Biochemist: The target is a DUF3892 domain-containing protein from Rhizobiaceae, with this sequence: MAKVRYIDHDGAADEVKIFGVVFKDGEVTEVSNDVAIRLFGNRYFEAADKETASENDDVTLEAVHRGRGTYAIISGDKVVKDGLSKEDSEAFNAMSDEDKAEYVN

The starting minibinder has this sequence: SEYENMTPAELDIMFEDLLNELDALVNKEDGKIAKQMEELIAQVYDVMDTDLKAAESYLNQVLSLAKQAGEKEMVEKAEINIYIAKLMQ

Co-folded model of the target and the binder:
């Protein structure tokens, strides 16, 4: 399970139903990991997994496809950096874990 | 289908979700046809918020190239994206 937040950037709808889940504007909702992965690439959704335990805490950093020809660096279920090019993503993923950590700080 | 009952905001979200999946599939491929599809998908992203007819036209070109390459999953995703683009119009 992962947590995501729907953000109604355009003022089009204060509530949407996607993948059988109802999301209210600004509200954190818990969804399956499969749903969360798909929503990470959507401009209307952001990762909200800042749980105290961070039980899916991933010490590895990874650049993943976000859509619109852009990539984002994630740490487990948290977006650390956004707006990377494909080339930047490939260069980042080729870095050592130490270099990756230094790059995002 | 399930898309016919969606609101305009929900269709917009689903269009981007499926376009992202299509883009990811194409980005895994190499070669001339894959490069052409990448360029067309970039055009879809560029116009999708302002000109859905143009977006649909670019997606039909992606569909044609996906069929030519024998990429069945890409064909399926492109067909669904075209269908949603039509519903949004």
């Amino acid at each position: 399970m992962a947590k995501v937040r729907y953000i109604d950037h355009d003022g089009a709808a204060d509530e949407v139903k996607i993948f059988g889940v109802v999301f209210k504007d600004g509200e954190v909702t818990e969804v399956s990991n499969d749903v969360a992965i798909r929503l990470f690439g959507n401009r209307y959704f952001e990762a909200a997994d800042k749980e105290t335990a961070s039980e899916n805490d991933d010490v590895t950093l990874e650049a993943v496809h976000r859509g619109r020809g852009t990539y984002a660096i994630i740490s487990g279920d948290k977006v650390v950096k956004d707006g990377l090019s494909k080339e930047d993503s490939e260069a980042f993923n080729a870095m050592s874990d130490e270099d990756k950590a230094e790059y995002v700080n | 289908s399930e898309y016919e009952n969606m609101t305009p905001a929900e269709l917009d979200i689903m269009f981007e979700d499926l376009l992202n999946e299509l883009d990811a599939l194409v980005n895994k491929e190499d070669g001339k046809i894959a490069k052409q599809m990448e360029e067309l998908i970039a055009q879809v992203y560029d116009v999708m918020d302002t000109d859905l007819k143009a977006a649909e036209s670019y997606l039909n070109q992606v569909l044609s190239l996906a069929k030519q390459a024998g990429e069945k999953e890409m064909v399926e995703k492109a067909e669904i994206n075209i269908y949603i683009a039509k519903l949004m119009q």

Structural biologist: Every structure and binding outcome we discuss is computed rather than measured.

Biochemist: I'm worried that giving the binder phenylalanine in place of Glu10, lysine in place of Asp23 and aspartate in place of Tyr45 might wreck binding. Should I be?

Structural biologist: Yes, binding is predicted to worsen greatly. In the starting design, Glu10 lies against the target's Val16, Lys17 and Ile18 and hydrogen-bonds to that strand's backbone. Asp23 hydrogen-bonds to target His65, and Tyr45 rests on target Gly67 and Arg68. The variant has no reliable pose, so I can't assign blame.

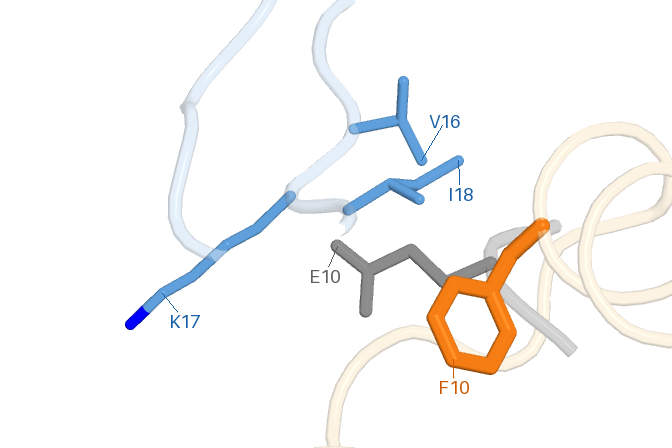
Phenylalanine in place of Glu10, with the old side chain gray, the new one orange, and target Val16, Lys17 and Ile18 blue. The close-ups each come from a single predicted structure, whose polar contacts are dashed; some don't hold up in repeat predictions, and the text doesn't count them.

Biochemist: How do you rate arginine in place of Glu16, glutamine in place of Ala24 and phenylalanine in place of Tyr45?

Structural biologist: Very harmful, by prediction. Glu16 originally forms a salt bridge with target Arg68, and Tyr45 hydrogen-bonds to that residue's backbone. Reversing the charge and removing the hydroxyl could disrupt both, but the variant's placement is too uncertain to tell.

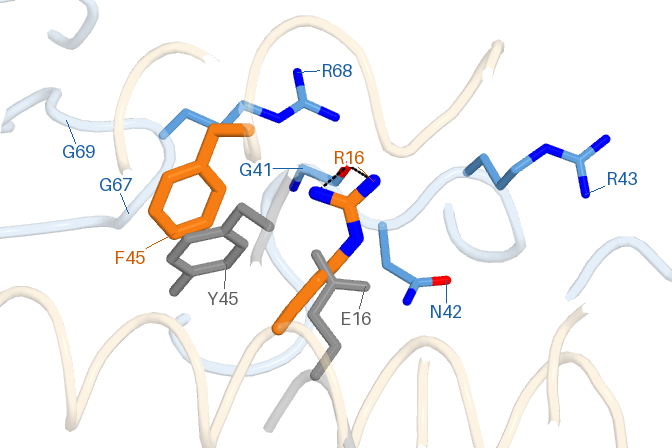
Arginine in place of Glu16 and phenylalanine in place of Tyr45, with target Asn42, Arg43 and Arg68.

Biochemist: Which direction does binding move with arginine in place of Asp12?

Structural biologist: Upward, in the prediction. Asp12 pairs with target Arg43 and hydrogen-bonds to target Tyr44, but sits near the target's negative Asp10. Arginine packs against Tyr44 instead. That packing and relief from Asp10 may outweigh its own repulsion from Arg43. This variant becomes the running best.

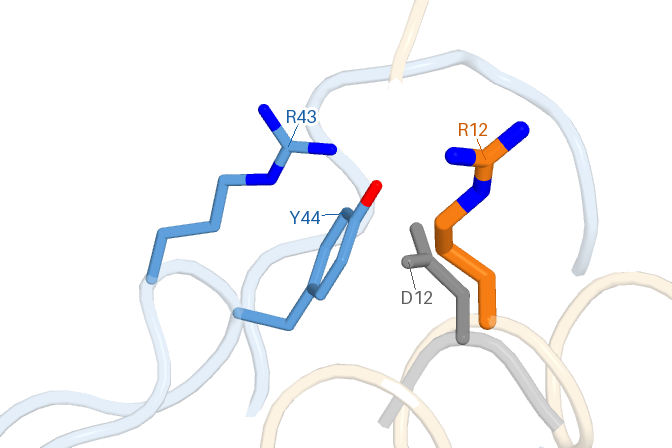
Arginine in place of Asp12, with target Arg43 and Tyr44.

Biochemist: With tryptophan in place of Glu10, tyrosine in place of Met14 and lysine in place of Asn20, would binding suffer?

Structural biologist: Yes, predicted binding suffers badly. In the running best, Glu10 holds the target strand, Met14 lies on target Ile18 and Phe19, and Asn20 hydrogen-bonds to the backbone of target Gly41. Larger side chains may not fit, though no trustworthy pose emerges to show it.

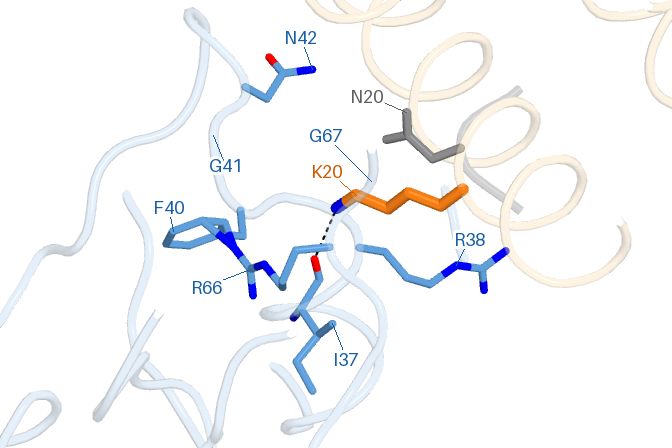
Lysine in place of Asn20, with target Gly41, Asn42 and Gly67.

Biochemist: Would aspartate in place of Glu10, tyrosine in place of Asn20 and alanine in place of Asp23 make binding weaker or stronger?

Structural biologist: Much weaker, the prediction says, with no dependable binding arrangement. The replaced residues hydrogen-bond to the target backbone at Lys17, Gly41 and Arg68, respectively. Such bonds need the right reach and direction, which these substitutions may spoil.

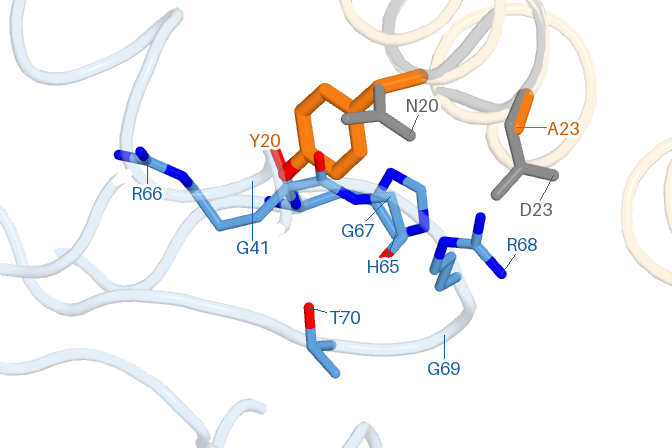
Tyrosine in place of Asn20 and alanine in place of Asp23, overlaid on the earlier pose with target Gly41, His65 and Arg68.

Biochemist: Should I worry about serine in place of Ala9, arginine in place of Glu10 and glutamate in place of Asp49?

Structural biologist: Yes, binding is expected to fall sharply. Ala9 only grazes target Ala12, Ala13 and Val16, while Asp49 pairs with target Arg43. Arg10 would bring positive charge near target Lys17, but without a credible pose that is only one possible cause.

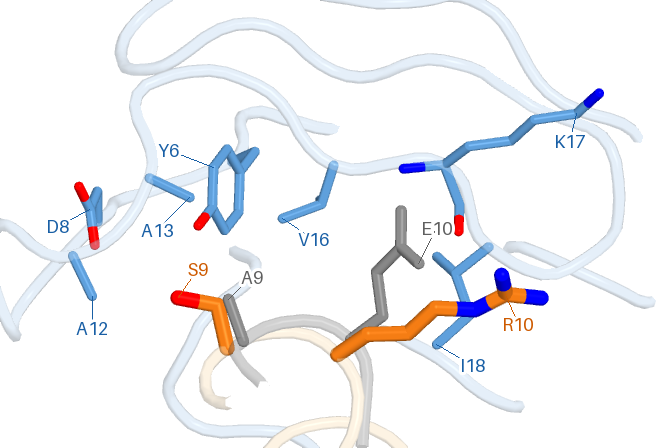
Arginine in place of Glu10 and serine in place of Ala9, with target Ala12, Val16 and Lys17.

Biochemist: How would you rate threonine in place of Asp17 with arginine in place of Glu76?

Structural biologist: Beneficial, by prediction. Asp17's salt bridge with target Arg38 gives way to threonine packing against target Phe19 and Arg38 and hydrogen-bonding to target Asn42. Its methyl and hydroxyl seem suited to this partly nonpolar patch, although binder Lys77 now approaches the like-charged Arg38. Position 76 makes no lasting target contact either way, but I can't separate the two effects. Both substitutions carry forward.

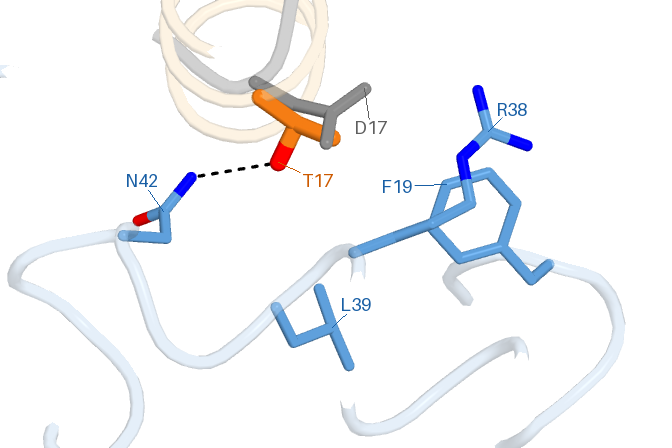
Threonine in place of Asp17, with target Phe19, Arg38 and Asn42.

Biochemist: Which way does binding go with arginine in place of Glu16 and serine in place of Ala24?

Structural biologist: Downward, as modelled. In the running best, Glu16 forms a salt bridge with target Arg43 and hydrogen-bonds to its backbone. Arginine packs against target Arg43 and Tyr44 but probably suffers charge repulsion, and binder Asp49 loses its bridge to Arg43. Binder positions 24 and 27 also lose touch with target His65.

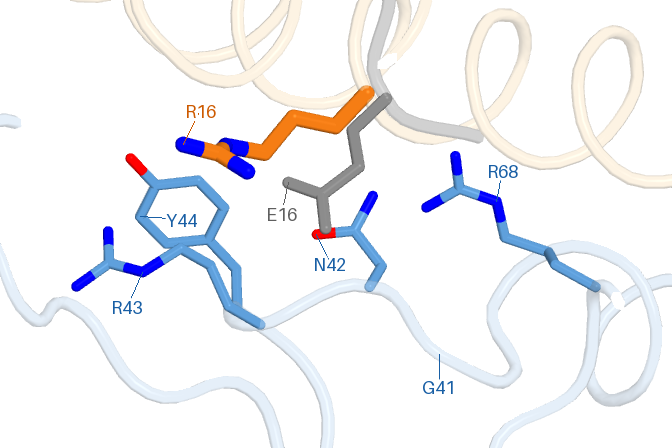
Arginine in place of Glu16, with target Asn42, Arg43 and Tyr44.

Biochemist: Would binding suffer with asparagine in place of Met14, tyrosine in place of Glu21 and threonine in place of Asp23?

Structural biologist: Yes, the predicted loss is large. Asn14 hardly reaches target Ile18 and Phe19, which methionine covers, and Tyr21 gives up the salt bridge to target Arg38. Thr23 stays against target His65. The lost packing and charge pairing seem to outweigh new salt bridges to target Lys86 and Arg68 elsewhere.

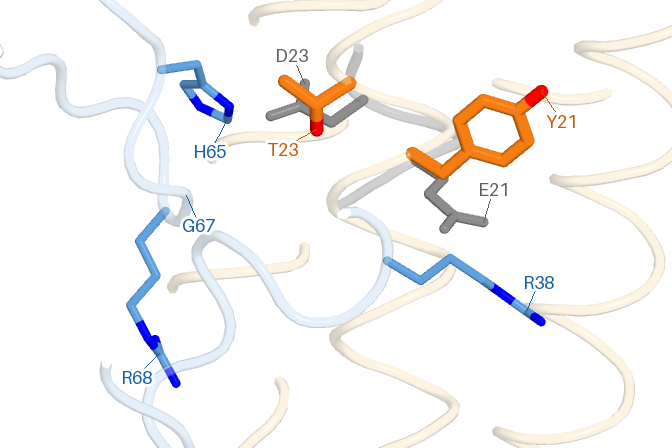
Threonine in place of Asp23 and tyrosine in place of Glu21, with target Arg38 and His65.

Biochemist: Would valine in place of Glu21 alone give weaker or stronger binding than the running best?

Structural biologist: Weaker, by prediction. Short, uncharged valine cannot keep the salt bridge with target Arg38, and binder Thr17 stops packing against that arginine too. The glutamate may both attract Arg38 and hold it in position.

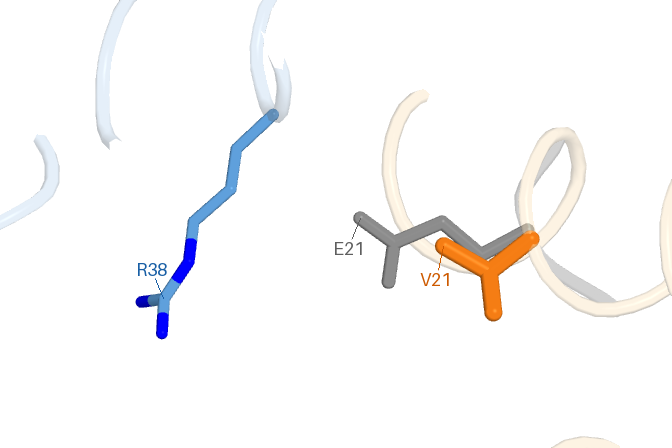
Valine in place of Glu21, with target Arg38.

Biochemist: Should I be worried about glycine in place of Ala24?

Structural biologist: No, predicted binding is about the same. Alanine only brushes target His65, while glycine hydrogen-bonds to it through the binder's backbone. Glycine's tendency to loosen helices may offset that bond. The running best keeps alanine.

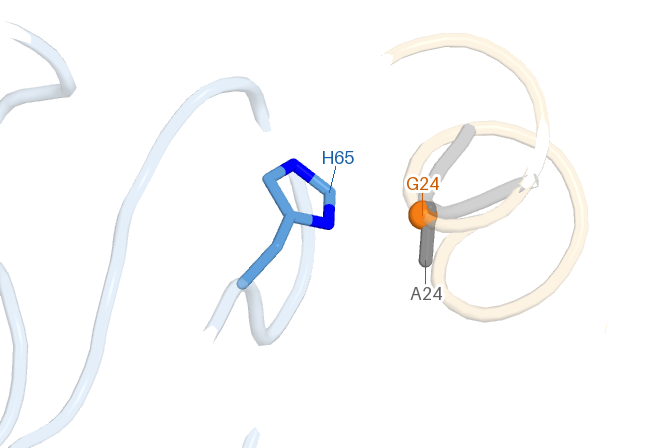
Glycine in place of Ala24, with target His65.

Biochemist: Rate isoleucine in place of Arg12, threonine in place of Asp23 and isoleucine in place of Met74.

Structural biologist: Beneficial, as computed. In the running best, Arg12 pairs with target Asp10 and both hydrogen-bonds to and packs against target Tyr44. Isoleucine keeps only the packing, and its nonpolar surface may suit the ring. Binder positions 23 and 27 let go of target His65, and position 74 has no persistent target contact before or after. The contacts don't explain the gain, and no substitution gets sole credit. All three carry forward.

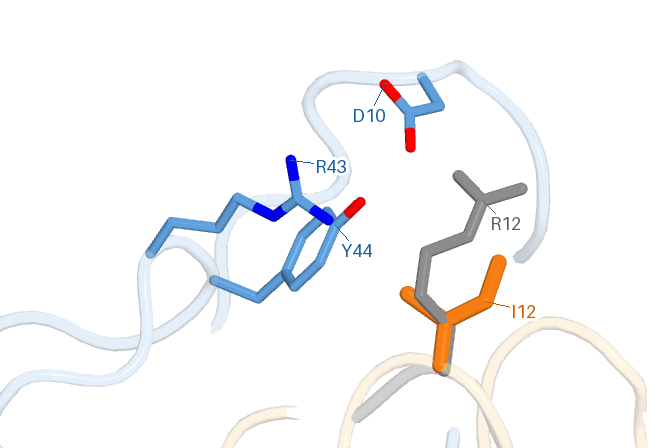
Isoleucine in place of Arg12, with target Asp10, Arg43 and Tyr44.

Biochemist: Where does binding move with aspartate in place of Glu16 and tyrosine in place of Leu18?

Structural biologist: Downward, in the prediction. Aspartate still touches target Asn42 and hydrogen-bonds to the backbone of target Arg43, but loses the salt bridge and packing with that arginine. Either residue at position 18 only skims target Arg38. I suspect the shorter acid's reach, though tyrosine may contribute.

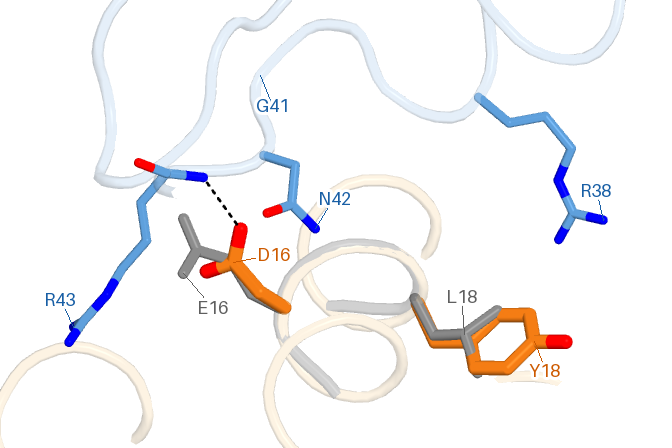
Aspartate in place of Glu16 and tyrosine in place of Leu18, with the old binder overlaid on the new pose by target Arg38, Asn42 and Arg43.

Biochemist: If the binder had aspartate in place of Glu10 and valine in place of Ile13, would binding suffer?

Structural biologist: Yes, modelled binding drops steeply. Ile13 nestles among target Val16, Ile18, Tyr44 and Phe45, and of those valine reaches only the aromatics. Asp10 keeps the hydrogen bond to target Lys17 but loses Ile18. Trimming a carbon from each side chain probably loosens the grip on that strand.

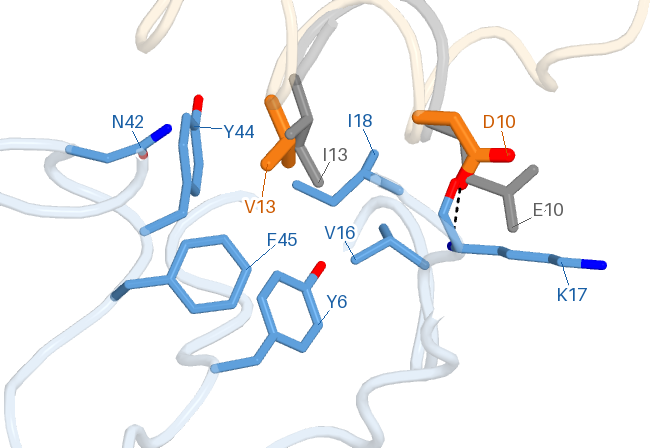
Valine in place of Ile13 and aspartate in place of Glu10, with target Val16, Ile18, Tyr44 and Phe45.

Biochemist: Is binding weaker or stronger with leucine in place of Ile13 and serine in place of Leu18?

Structural biologist: Weaker, by prediction. Leucine keeps isoleucine's partners and adds target Tyr6, but binder Thr17 comes off target Phe19, and Ser18 loses a faint contact with target Arg38. Different branching might shift the helix, or serine might destabilize it; this variant can't distinguish the two.

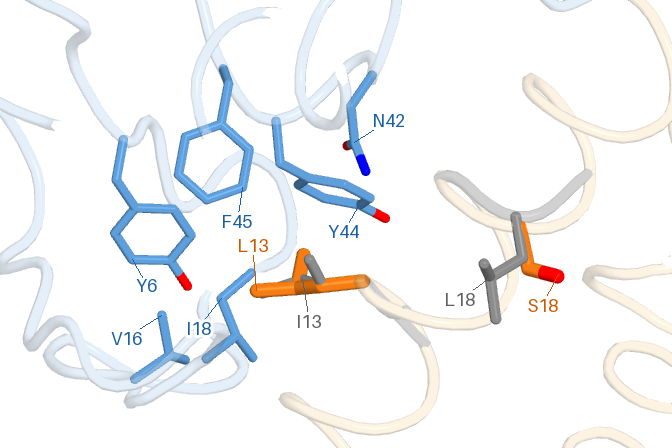
Leucine in place of Ile13 and serine in place of Leu18, with the old binder overlaid on the new pose by target Tyr6, Ile18 and Tyr44.

Biochemist: Should I worry about aspartate in place of Glu10 by itself?

Structural biologist: Yes, binding is predicted to worsen. Aspartate keeps the hydrogen bond to the strand and touches target Ile18, but no longer packs against target Val16 and Lys17. Binder Ile13 gains contact with target Tyr6, apparently without compensating. The drop is smaller than when Val13 accompanies this substitution, suggesting that valine does harm of its own there.

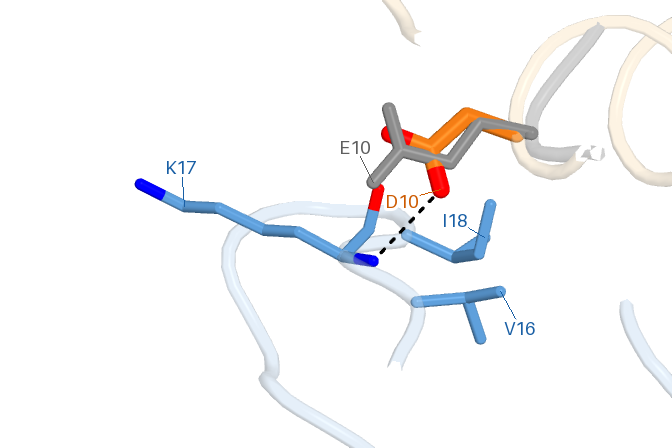
Aspartate in place of Glu10, with target Val16, Lys17 and Ile18.

Biochemist: Which design is best overall?

Structural biologist: The one carrying Ile12, Thr17, Thr23, Ile74 and Arg76, predicted to bind far better than the start, with a confidently modelled interface: SEYENMTPAELIIMFETLLNELTALVNKEDGKIAKQMEELIAQVYDVMDTDLKAAESYLNQVLSLAKQAGEKEIVRKAEINIYIAKLMQ

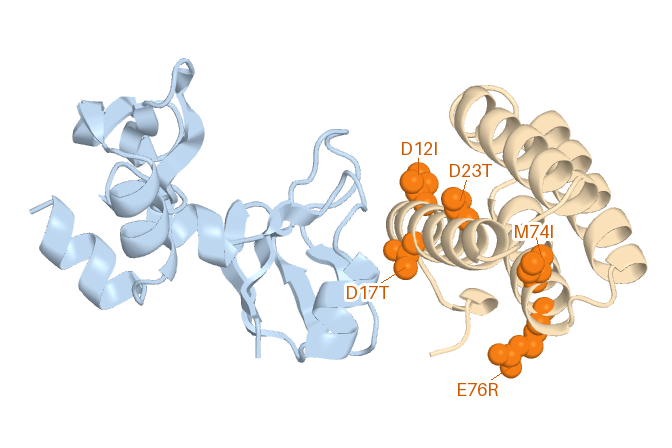
The final complex, with the target pale blue, the binder pale orange and side chains that differ from the start as orange spheres.

Biochemist: What does this target want from a binder?

Structural biologist: The predictions favor an interface carried by the binder's first helix. Its center is nonpolar: Ile13 among target Val16, Ile18, Tyr44 and Phe45, Met14 on target Ile18 and Phe19, and Ile12 on target Tyr44. Alongside, small polar Thr17 packs against target Phe19 and hydrogen-bonds to target Asn42, while Asn20 bonds to the backbone of target Gly41.

They also favor glutamates with enough reach: Glu10 along the target strand, Glu16 pairing with target Arg43, assisted by binder Asp49, and Glu21 pairing with target Arg38. Contact with target His65 appears dispensable. They disfavor shortening Glu10 or removing Glu21's charge and, judging only from combined substitutions, shortening Glu16, making it positive, or shrinking the nonpolar side chains at binder positions 13 and 14.